Nanobody substitutions against a Pseudonocardia DUF2505 protein

The binder covers a largely nonpolar surface of proline-rich loops and adjoining helices on a DUF2505 domain-containing protein from Pseudonocardia. All structures are modelled, and every verdict on binding is a prediction drawn from them, not a measurement.

Target sequence, possibly one domain of the protein: MARQIYHRSTSTFPADKVYSVLIDQDQLKARLHELGGPGAALLHYSVDGDGVRYRLQHGIDTGKLPSPVQGLAPTGLRIERTESLRPDGPGRYTGTVDVEIVGAPASMTGLLRLTDIAEGSEFVIDGTVTVKVPLIGGKMEGVVAASVQELLDAETEFTHEWLARTSP

Starting nanobody: QVKLQESGGGLVQPGESLTLSCAVSVRDFSKYGLGWYRQAPGKQREMVASIHSEDDIYYLDSVKGRFTVSRDNTKNTVKLQMNSLKPEDTAIYYCNAILDDDDDISFYWGQGTQVTVSS

The two are predicted to dock like this:
């Protein structure tokens, strides 16, 4: 059974400003350097209509994986993440995220929403983790989902620090 | 003590077939998930096929339709039938067994068998 991911964060900056930071290639590269692990890279970045689409590579050494999954990734993991974001009305941006683990039957899909609120803006990720390893996929979905929440927390903090530094 | 012994690797021409077999020394073989992984030089090890039951099977997209995993619970074996082999299938193939205990997941690996598809 697939596992739900829901992640909500807020910023004191308006959605337009947060959007400009989220899609900034220098921000993406710096975030990958800090949080992306071995072989982290911005693989692709393009304008897609009135929005953007980009593809990121993350890496994880085996010893840094949660204990229950280490046995299935003796040479580490390579992760490819594709995101898109586009304007969707005043102070509103929407998009998607798709994550694949190279060589393993694990994925995440989700919807992105960035919106003005009274005190700034909010960013929501609403998605699903699926692990299709026979016998143990359901147990592994829970472990992966917890790791995704931790990464999203770290990325949110990174984005907030970037906003503070670049938008005094 | 869990022991896995692979056989059936070798050198073949593109388009040919091979059958890999793995003998698994365990009690309660039917409780294990079984599968095949492969690793080419300089690449990450990847899951090629895995089976728990006839309704619980995984195949890597690049091998779907060419490879078939099966298990024989009376002989405690798992097999990988590899048809229409391509040079990109060249790798060391590893047999794998998985047991899900209430508190932990145990993973067992064979020593690997070389499959080489000449170009």
């Amino acid at each position: 059974m697939a596992r739900q991911i829901y992640h909500r964060s807020t910023s004191t900056f308006p959605a337009d400003k947060v959007y400009s930071v989220l899609i900034d290639q220098d921000q993406l590269k710096a975030r990958l350097h800090e949080l992306g692990g071995p072989g982290a890279a911005l693989l692709h970045y393009s304008v897609d209509g009135d929005g953007v689409r980009y593809r990121l590579q993350h890496g994880i050494d085996t010893g840094k994986l949660p204990s229950p999954v280490q046995g299935l990734a003796p040479t580490g993991l390579r992760i490819e993440r594709t995101e898109s974001l586009r304007p969707d009305g005043p102070g509103r941006y929407t998009g998607t995220v798709d994550v694949e683990i190279v060589g393993a039957p694990a994925s995440m899909t989700g919807l992105l929403r960035l919106t003005d609120i009274a005190e700034g803006s909010e960013f929501v990720i609403d998605g699903t983790v699926t692990v299709k390893v026979p016998l143990i996929g359901g147990k592994m979905e829970g472990v992966v989902a917890a790791s995704v929440q931790e990464l999203l927390d770290a990325e949110t903090e990174f984005t907030h620090e970037w906003l503070a530094r670049t938008s005094p | 003590q869990v022991k896995l012994q692979e056989s059936g690797g070798g050198l073949v021409q593109p388009g040919e077939s091979l059958t890999l077999s793995c003998a698994v020394s365990v009690r309660d073989f039917s409780k294990y998930g079984l599968g095949w992984y492969r690793q080419a030089p300089g690449k990450q090890r990847e899951m090629v096929a895995s089976i728990h039951s006839e309704d619980d099977i995984y195949y890597l997209d690049s091998v779907k339709g060419r490879f078939t995993v099966s298990r024989d619970n009376t002989k405690n074996t798992v097999k990988l039938q590899m048809n229409s082999l391509k040079p990109e299938d060249t790798a060391i193939y590893y047999c794998n067994a998985i047991l899900d205990d209430d508190d932990d997941i145990s993973f067992y690996w064979g020593q690997g068998t070389q499959v080489t598809v000449s170009s």

Numbering runs sequentially along each chain, without an antibody scheme. The nanobody's CDR2 loop lies against target Pro134 and Leu135, CDR3 meets target Gly71, Leu72, Ile136 and Lys139, and framework residues cover target Pro74, Thr75 and Gly103. Each design makes substitutions in the template, the best binder so far, and is compared with it.

1. Problem: Categorise aspartate 104 to glutamate with isoleucine 105 to phenylalanine, both in CDR3: affinity-enhancing, affinity-reducing or affinity-neutral? Solution: Affinity-enhancing, as predicted, and this becomes the template. Phe105 keeps isoleucine's contacts with target Ile136 and Lys139 and adds Pro68, while Glu104 gives up a faint touch on that lysine. Binder Asp100 and Asp103 gain packing on the lysine, although binder Arg45 leaves target Pro74 and Thr75. The ring's wider nonpolar reach plausibly helps, but neither substitution is tested alone.

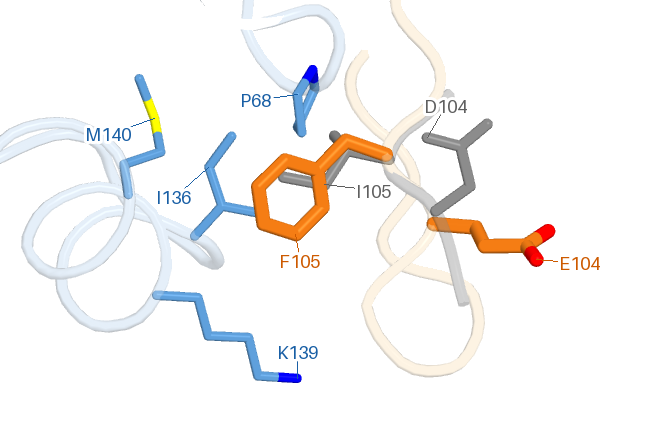
Isoleucine 105 to phenylalanine and aspartate 104 to glutamate near target Pro68, Ile136 and Lys139, with old side chains gray, new ones orange and target residues blue. Each close-up shows one of several predicted models, with close polar atoms joined by dashes; only those that persist from model to model count as bonds in the text.

2. Problem: A design with isoleucine 57 to methionine (CDR2) and phenylalanine 107 to leucine (CDR3) binds about as well as the template. True or false? Solution: False; predicted binding is far worse, and the template stays. Ile57 only grazes target Pro134, whereas Phe107 rests on target Gly71, Leu72 and Ile136. The new design has no reliable placement, so contacts cannot explain why two conservative substitutions cost so much.

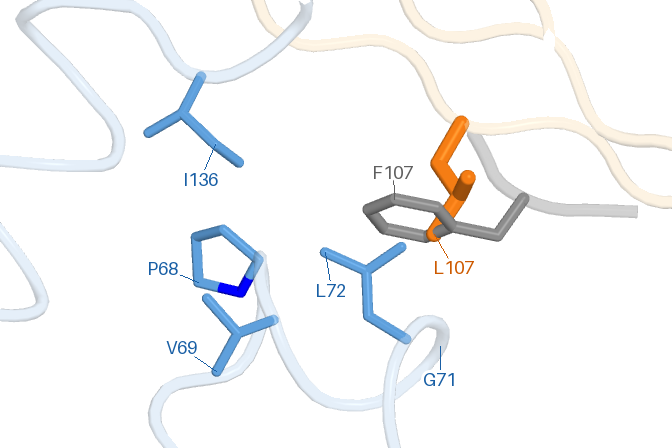
Phenylalanine 107 to leucine beside target Gly71, Leu72 and Ile136.

3. Problem: What happens to binding with aspartate 101 to glutamate and phenylalanine 107 to valine in CDR3? Solution: It is predicted to stay level, so the template stays. Val107 holds target Gly71 and Leu72 but loses Ile136. Position 101, previously without steady contact, makes a backbone hydrogen bond to target Lys139, while binder Asp103 loses its salt bridge there. Position 107 apparently need not be aromatic.

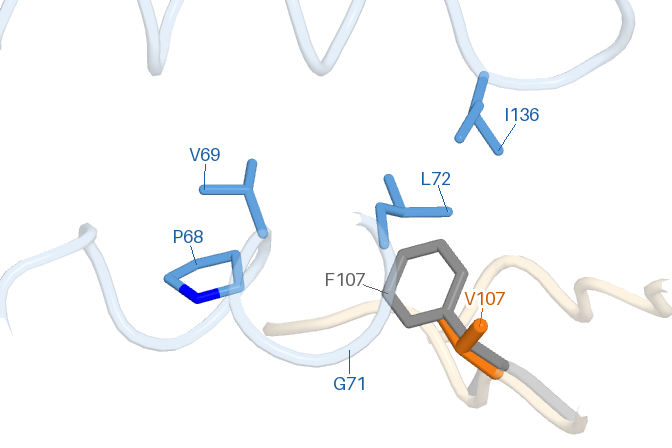
Phenylalanine 107 to valine beside target Gly71, Leu72 and Ile136.

4. Problem: Should glycine 33 to leucine (CDR1) with histidine 52 to tyrosine (CDR2) be avoided? Solution: No, the pair boosts predicted binding and gives the new template. Gly33 scarcely reaches target Leu135, whereas Leu33 lies against target Pro134 and Ile136. Tyr52 keeps histidine's contact with target Leu135 but drops Pro134, and binder Phe107 leaves target Ile136. Adding a hydrophobic side chain where there was none may bury more surface, though the pair shares the credit.

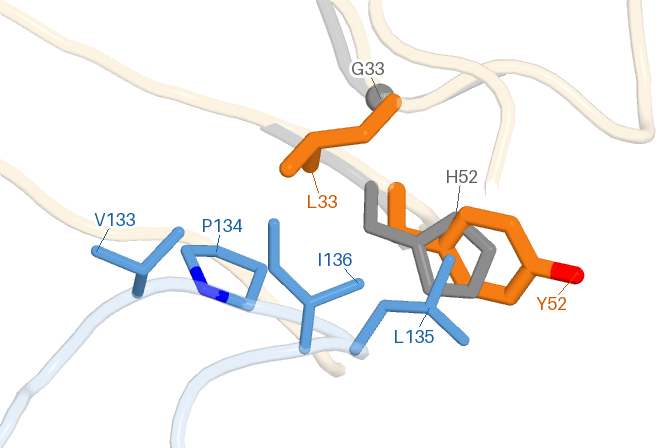
Glycine 33 to leucine and histidine 52 to tyrosine beside target Pro134, Leu135 and Ile136.

5. Problem: Does the binder attach better after tyrosine 52 to tryptophan, aspartate 100 to histidine and phenylalanine 107 to tyrosine? Solution: No, it is predicted to attach less well, and the template stays. Trp52 still meets target Leu135. His100 keeps target Ile136 but loses aspartate's salt bridge to Lys139. Tyr107 hydrogen-bonds to the backbone of target Pro68 but sheds the template's contacts with target Val69 and Met140. Lost charge pairing and reduced packing are both plausible causes.

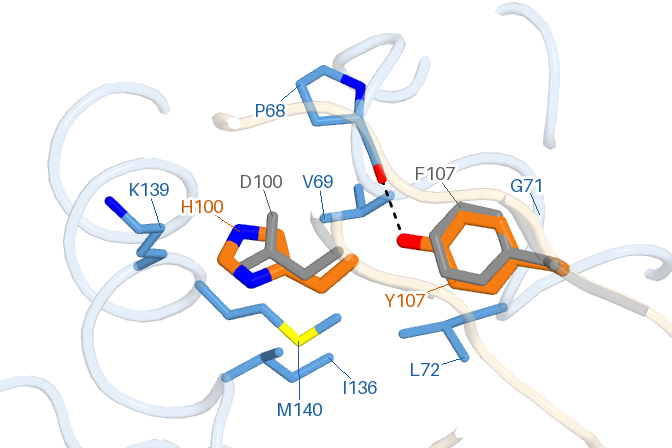
Phenylalanine 107 to tyrosine and aspartate 100 to histidine near target Pro68, Leu72 and Lys139.

6. Problem: Categorise serine 50 to isoleucine (CDR2) with aspartate 103 to threonine (CDR3). Solution: Strongly affinity-reducing in the prediction; the template stays. Ser50 sits against target Pro134, and Asp103 forms a salt bridge with target Lys139. The new design finds no dependable pose. Branched isoleucine may crowd the proline, and threonine cannot supply the negative charge.

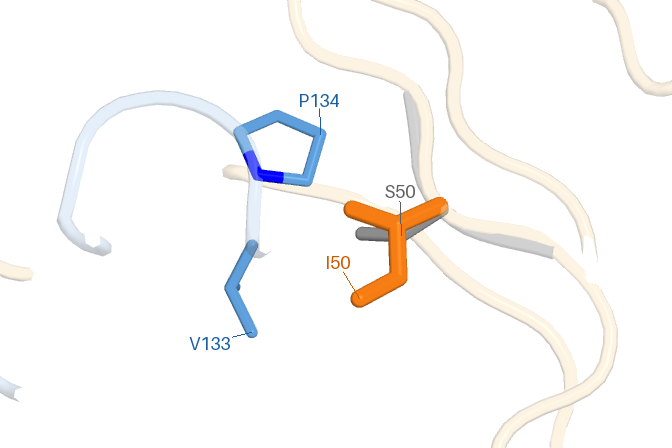
Serine 50 to isoleucine, laid onto the template's pose, beside target Val133 and Pro134.

7. Problem: A design with tyrosine 52 to phenylalanine and isoleucine 57 to threonine binds about as well as the template. True or false? Solution: True, about equally by prediction, and the template stays. Phe52 rests on target Leu135 as tyrosine does, suggesting that the hydroxyl is dispensable. Thr57, like isoleucine, only brushes target Pro134.

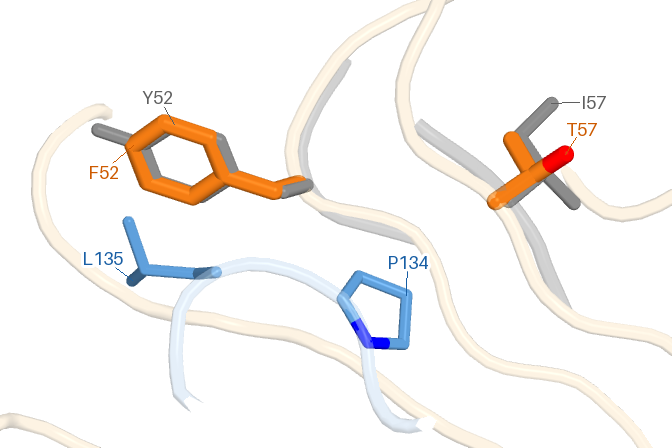
Tyrosine 52 to phenylalanine and isoleucine 57 to threonine beside target Pro134 and Leu135.

8. Problem: What happens to binding with leucine 33 to tryptophan and tyrosine 58 to isoleucine (CDR2)? Solution: It is predicted to deteriorate sharply; the template stays. Leu33 fits against target Pro134 and Ile136, and Tyr58 against target Pro105 and Pro134. No trustworthy complex emerges. Tryptophan may be too bulky, and isoleucine lacks the flat aromatic face that packs well on proline rings.

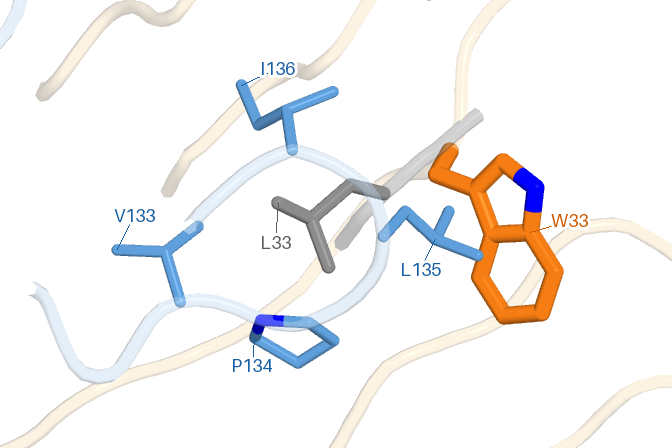
Leucine 33 to tryptophan beside target Pro134, Leu135 and Ile136.

9. Problem: Should glutamate 104 to aspartate with phenylalanine 105 to proline be avoided? Solution: Yes, predicted binding drops, and the template stays. Asp104 gains a hydrogen bond to target Ser67 and contact with Pro68, where glutamate holds nothing steadily. However, binder Pro105 touches only target Pro68, abandoning Ile136, Lys139 and Met140, which phenylalanine covers in this template. That lost coverage probably outweighs the new bond, and proline may also reshape CDR3.

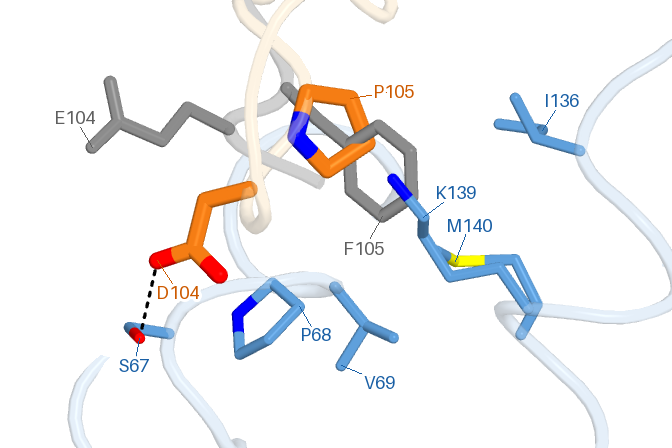
Phenylalanine 105 to proline and glutamate 104 to aspartate near target Ser67, Pro68, Ile136 and Met140.

10. Problem: Does the binder attach better after aspartate 56 to serine (CDR2) and phenylalanine 105 to histidine? Solution: No, it is predicted to attach far less well; the template stays. Asp56 packs against target Pro134 and hydrogen-bonds to the Leu135 backbone, whereas the shorter Ser56 barely reaches either. The more polar His105 trades target Ile136, Lys139 and Met140 for Pro68. Two anchors seem to loosen together, and binder Tyr58's new contact with target Lys132 does not compensate.

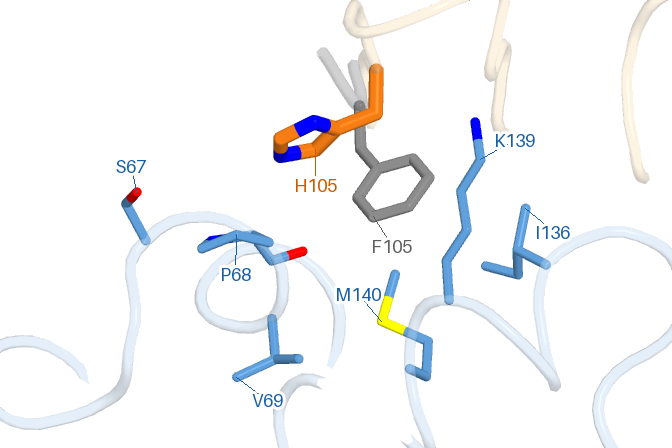
Phenylalanine 105 to histidine near target Pro68, Ile136, Lys139 and Met140.

11. Problem: Categorise leucine 33 to tyrosine with aspartate 100 to glutamate and phenylalanine 107 to glutamate. Solution: Predicted to be strongly affinity-reducing; the template stays. The model cannot place this design with confidence. Glu107 would put a charge against target Val69, Leu72 and Met140, a likely penalty. Tyr33 could also crowd target Pro134, and the longer Glu100 could misalign the salt bridge to target Lys139.

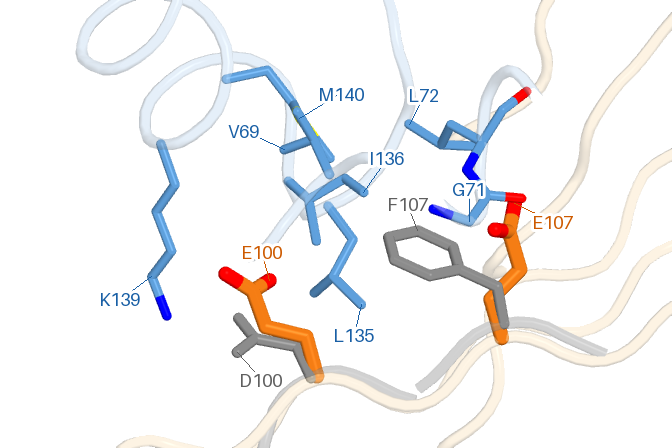
Aspartate 100 to glutamate and phenylalanine 107 to glutamate, laid onto the template's pose, near target Leu72, Ile136 and Lys139.

12. Problem: A design with leucine 33 to serine and tyrosine 58 to arginine binds about as well as the template. True or false? Solution: False; predicted binding is far worse, with no settled pose, and the template stays. Both substitutions put polar groups where the binder covers target Pro105, Pro134 and Ile136. Earlier templates manage with glycine at 33, so losing Tyr58 is the likelier cause.

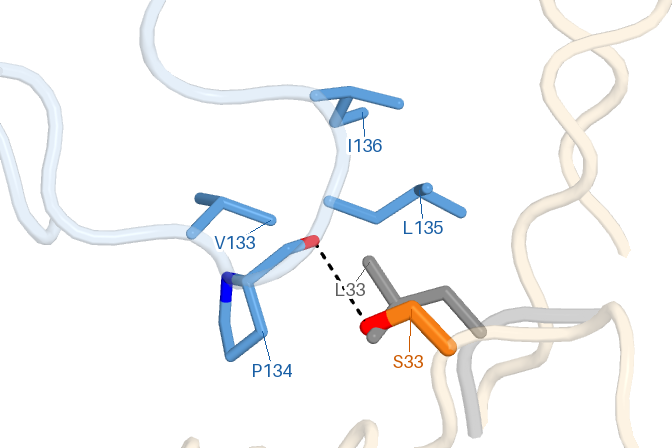
Leucine 33 to serine beside target Pro134, Leu135 and Ile136.

13. Problem: What happens to binding with isoleucine 98 to valine, glutamate 104 to asparagine and phenylalanine 107 to valine, all in CDR3? Solution: It is predicted to improve, and this becomes the template. Ile98 packs on target Ile136, whereas Val98 only skims Ile136 and Leu72. Val107 retains target Gly71 and Leu72 but releases Pro68, Val69 and Met140. Neither residue at 104 makes steady contact. These thinner contacts do not explain the gain, and Val107 also appears in the neutral design 3, so it cannot take the credit alone.

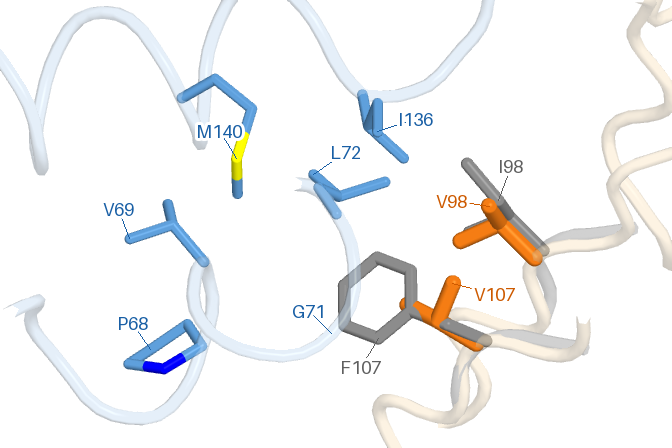
Phenylalanine 107 to valine and isoleucine 98 to valine near target Gly71, Leu72 and Ile136.

14. Problem: Should serine 50 to isoleucine with tyrosine 58 to aspartate be avoided? Solution: Yes, predicted binding drops steeply, and the template stays. Both original residues touch target Pro134, and Tyr58 also covers target Pro105. No convincing pose remains. Isoleucine may again crowd the site, while aspartate offers a charge that neither proline can pair with.

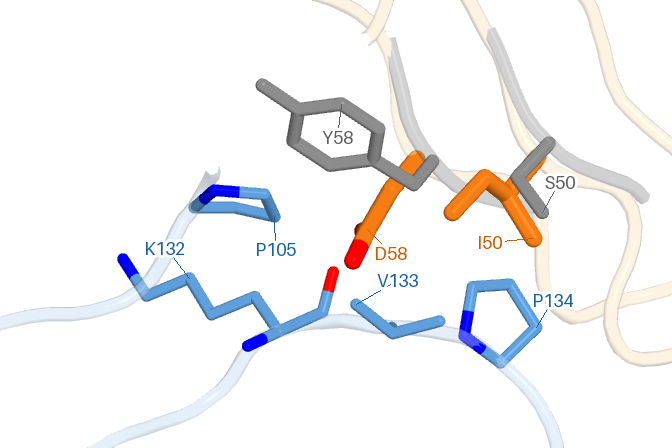
Tyrosine 58 to aspartate and serine 50 to isoleucine, laid onto the template's pose, near target Pro105 and Pro134.

15. Problem: Does the binder attach better after tyrosine 52 to arginine, aspartate 56 to alanine and tyrosine 58 to leucine? Solution: No, predicted attachment is far weaker and its geometry uncertain; the template stays. CDR2 loses the ring on target Leu135, the hydrogen bond to that residue's backbone, and the ring on target Pro105 and Pro134. Any of these losses could matter.

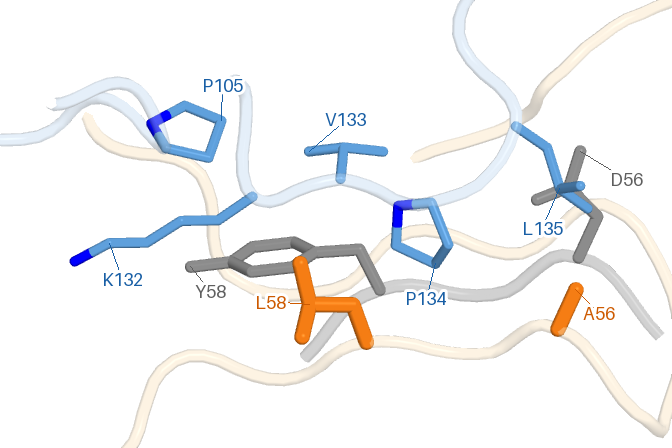
Tyrosine 58 to leucine and aspartate 56 to alanine near target Pro105, Pro134 and Leu135.

16. Problem: Categorise tyrosine 58 to tryptophan with valine 107 to aspartate. Solution: Strongly affinity-reducing by prediction, without a reliable pose; the template stays. Trp58 remains aromatic but may fit poorly against target Pro105 and Pro134. Asp107 brings a charge to valine's nonpolar seat on target Gly71 and Leu72, which could be enough by itself.

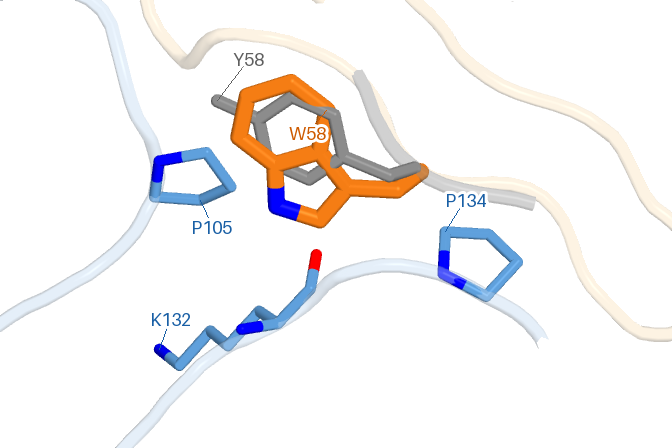
Tyrosine 58 to tryptophan, laid onto the template's pose, near target Pro105, Lys132 and Pro134.

17. Problem: A design with tyrosine 52 to phenylalanine, isoleucine 57 to tryptophan and tyrosine 58 to aspartate binds about as well as the template. True or false? Solution: False; predicted binding is far worse, no clear pose forms, and the template stays. Phe52 is tolerated on target Leu135 in design 7, so suspicion falls on losing Tyr58's proline packing or adding bulk at 57, beside target Pro134.

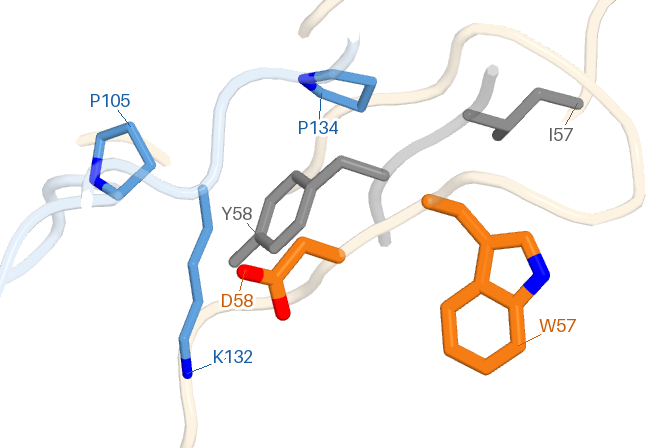
Tyrosine 58 to aspartate and isoleucine 57 to tryptophan near target Pro105, Lys132 and Pro134.

Design 13 is the best overall, with a confidently modelled interface and far better predicted binding than the start. It carries Leu33, Tyr52, Val98, Asn104, Phe105 and Val107.

Final nanobody: QVKLQESGGGLVQPGESLTLSCAVSVRDFSKYLLGWYRQAPGKQREMVASIYSEDDIYYLDSVKGRFTVSRDNTKNTVKLQMNSLKPEDTAIYYCNAVLDDDDNFSVYWGQGTQVTVSS

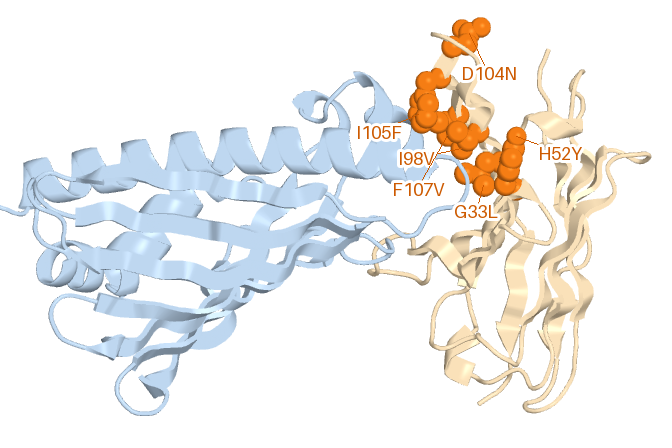
The final complex, with the target pale blue, the binder pale orange and side chains that differ from the start as orange spheres.

The predictions favor close nonpolar coverage of target Pro134, Leu135 and Ile136, using binder Leu33, a small Ser50, tyrosine or phenylalanine at 52, and Tyr58, which also covers target Pro105. In CDR3 they favor Phe105 across target Pro68, Ile136 and Met140, and valine or phenylalanine at 107 against target Gly71 and Leu72. Binder Asp56 supplies a hydrogen bond to the backbone of target Leu135, and binder Asp100 a salt bridge to target Lys139. Framework Met47 and Trp109, never varied, hydrogen-bond to the backbones of target Gly103 and Gly71.

Each caution rests on substitutions made in combination, but the predictions disfavor replacing Tyr58, enlarging Ser50, large rings at 33, proline or histidine at 105, negative charge at 107, and giving up Asp56 or Asp100.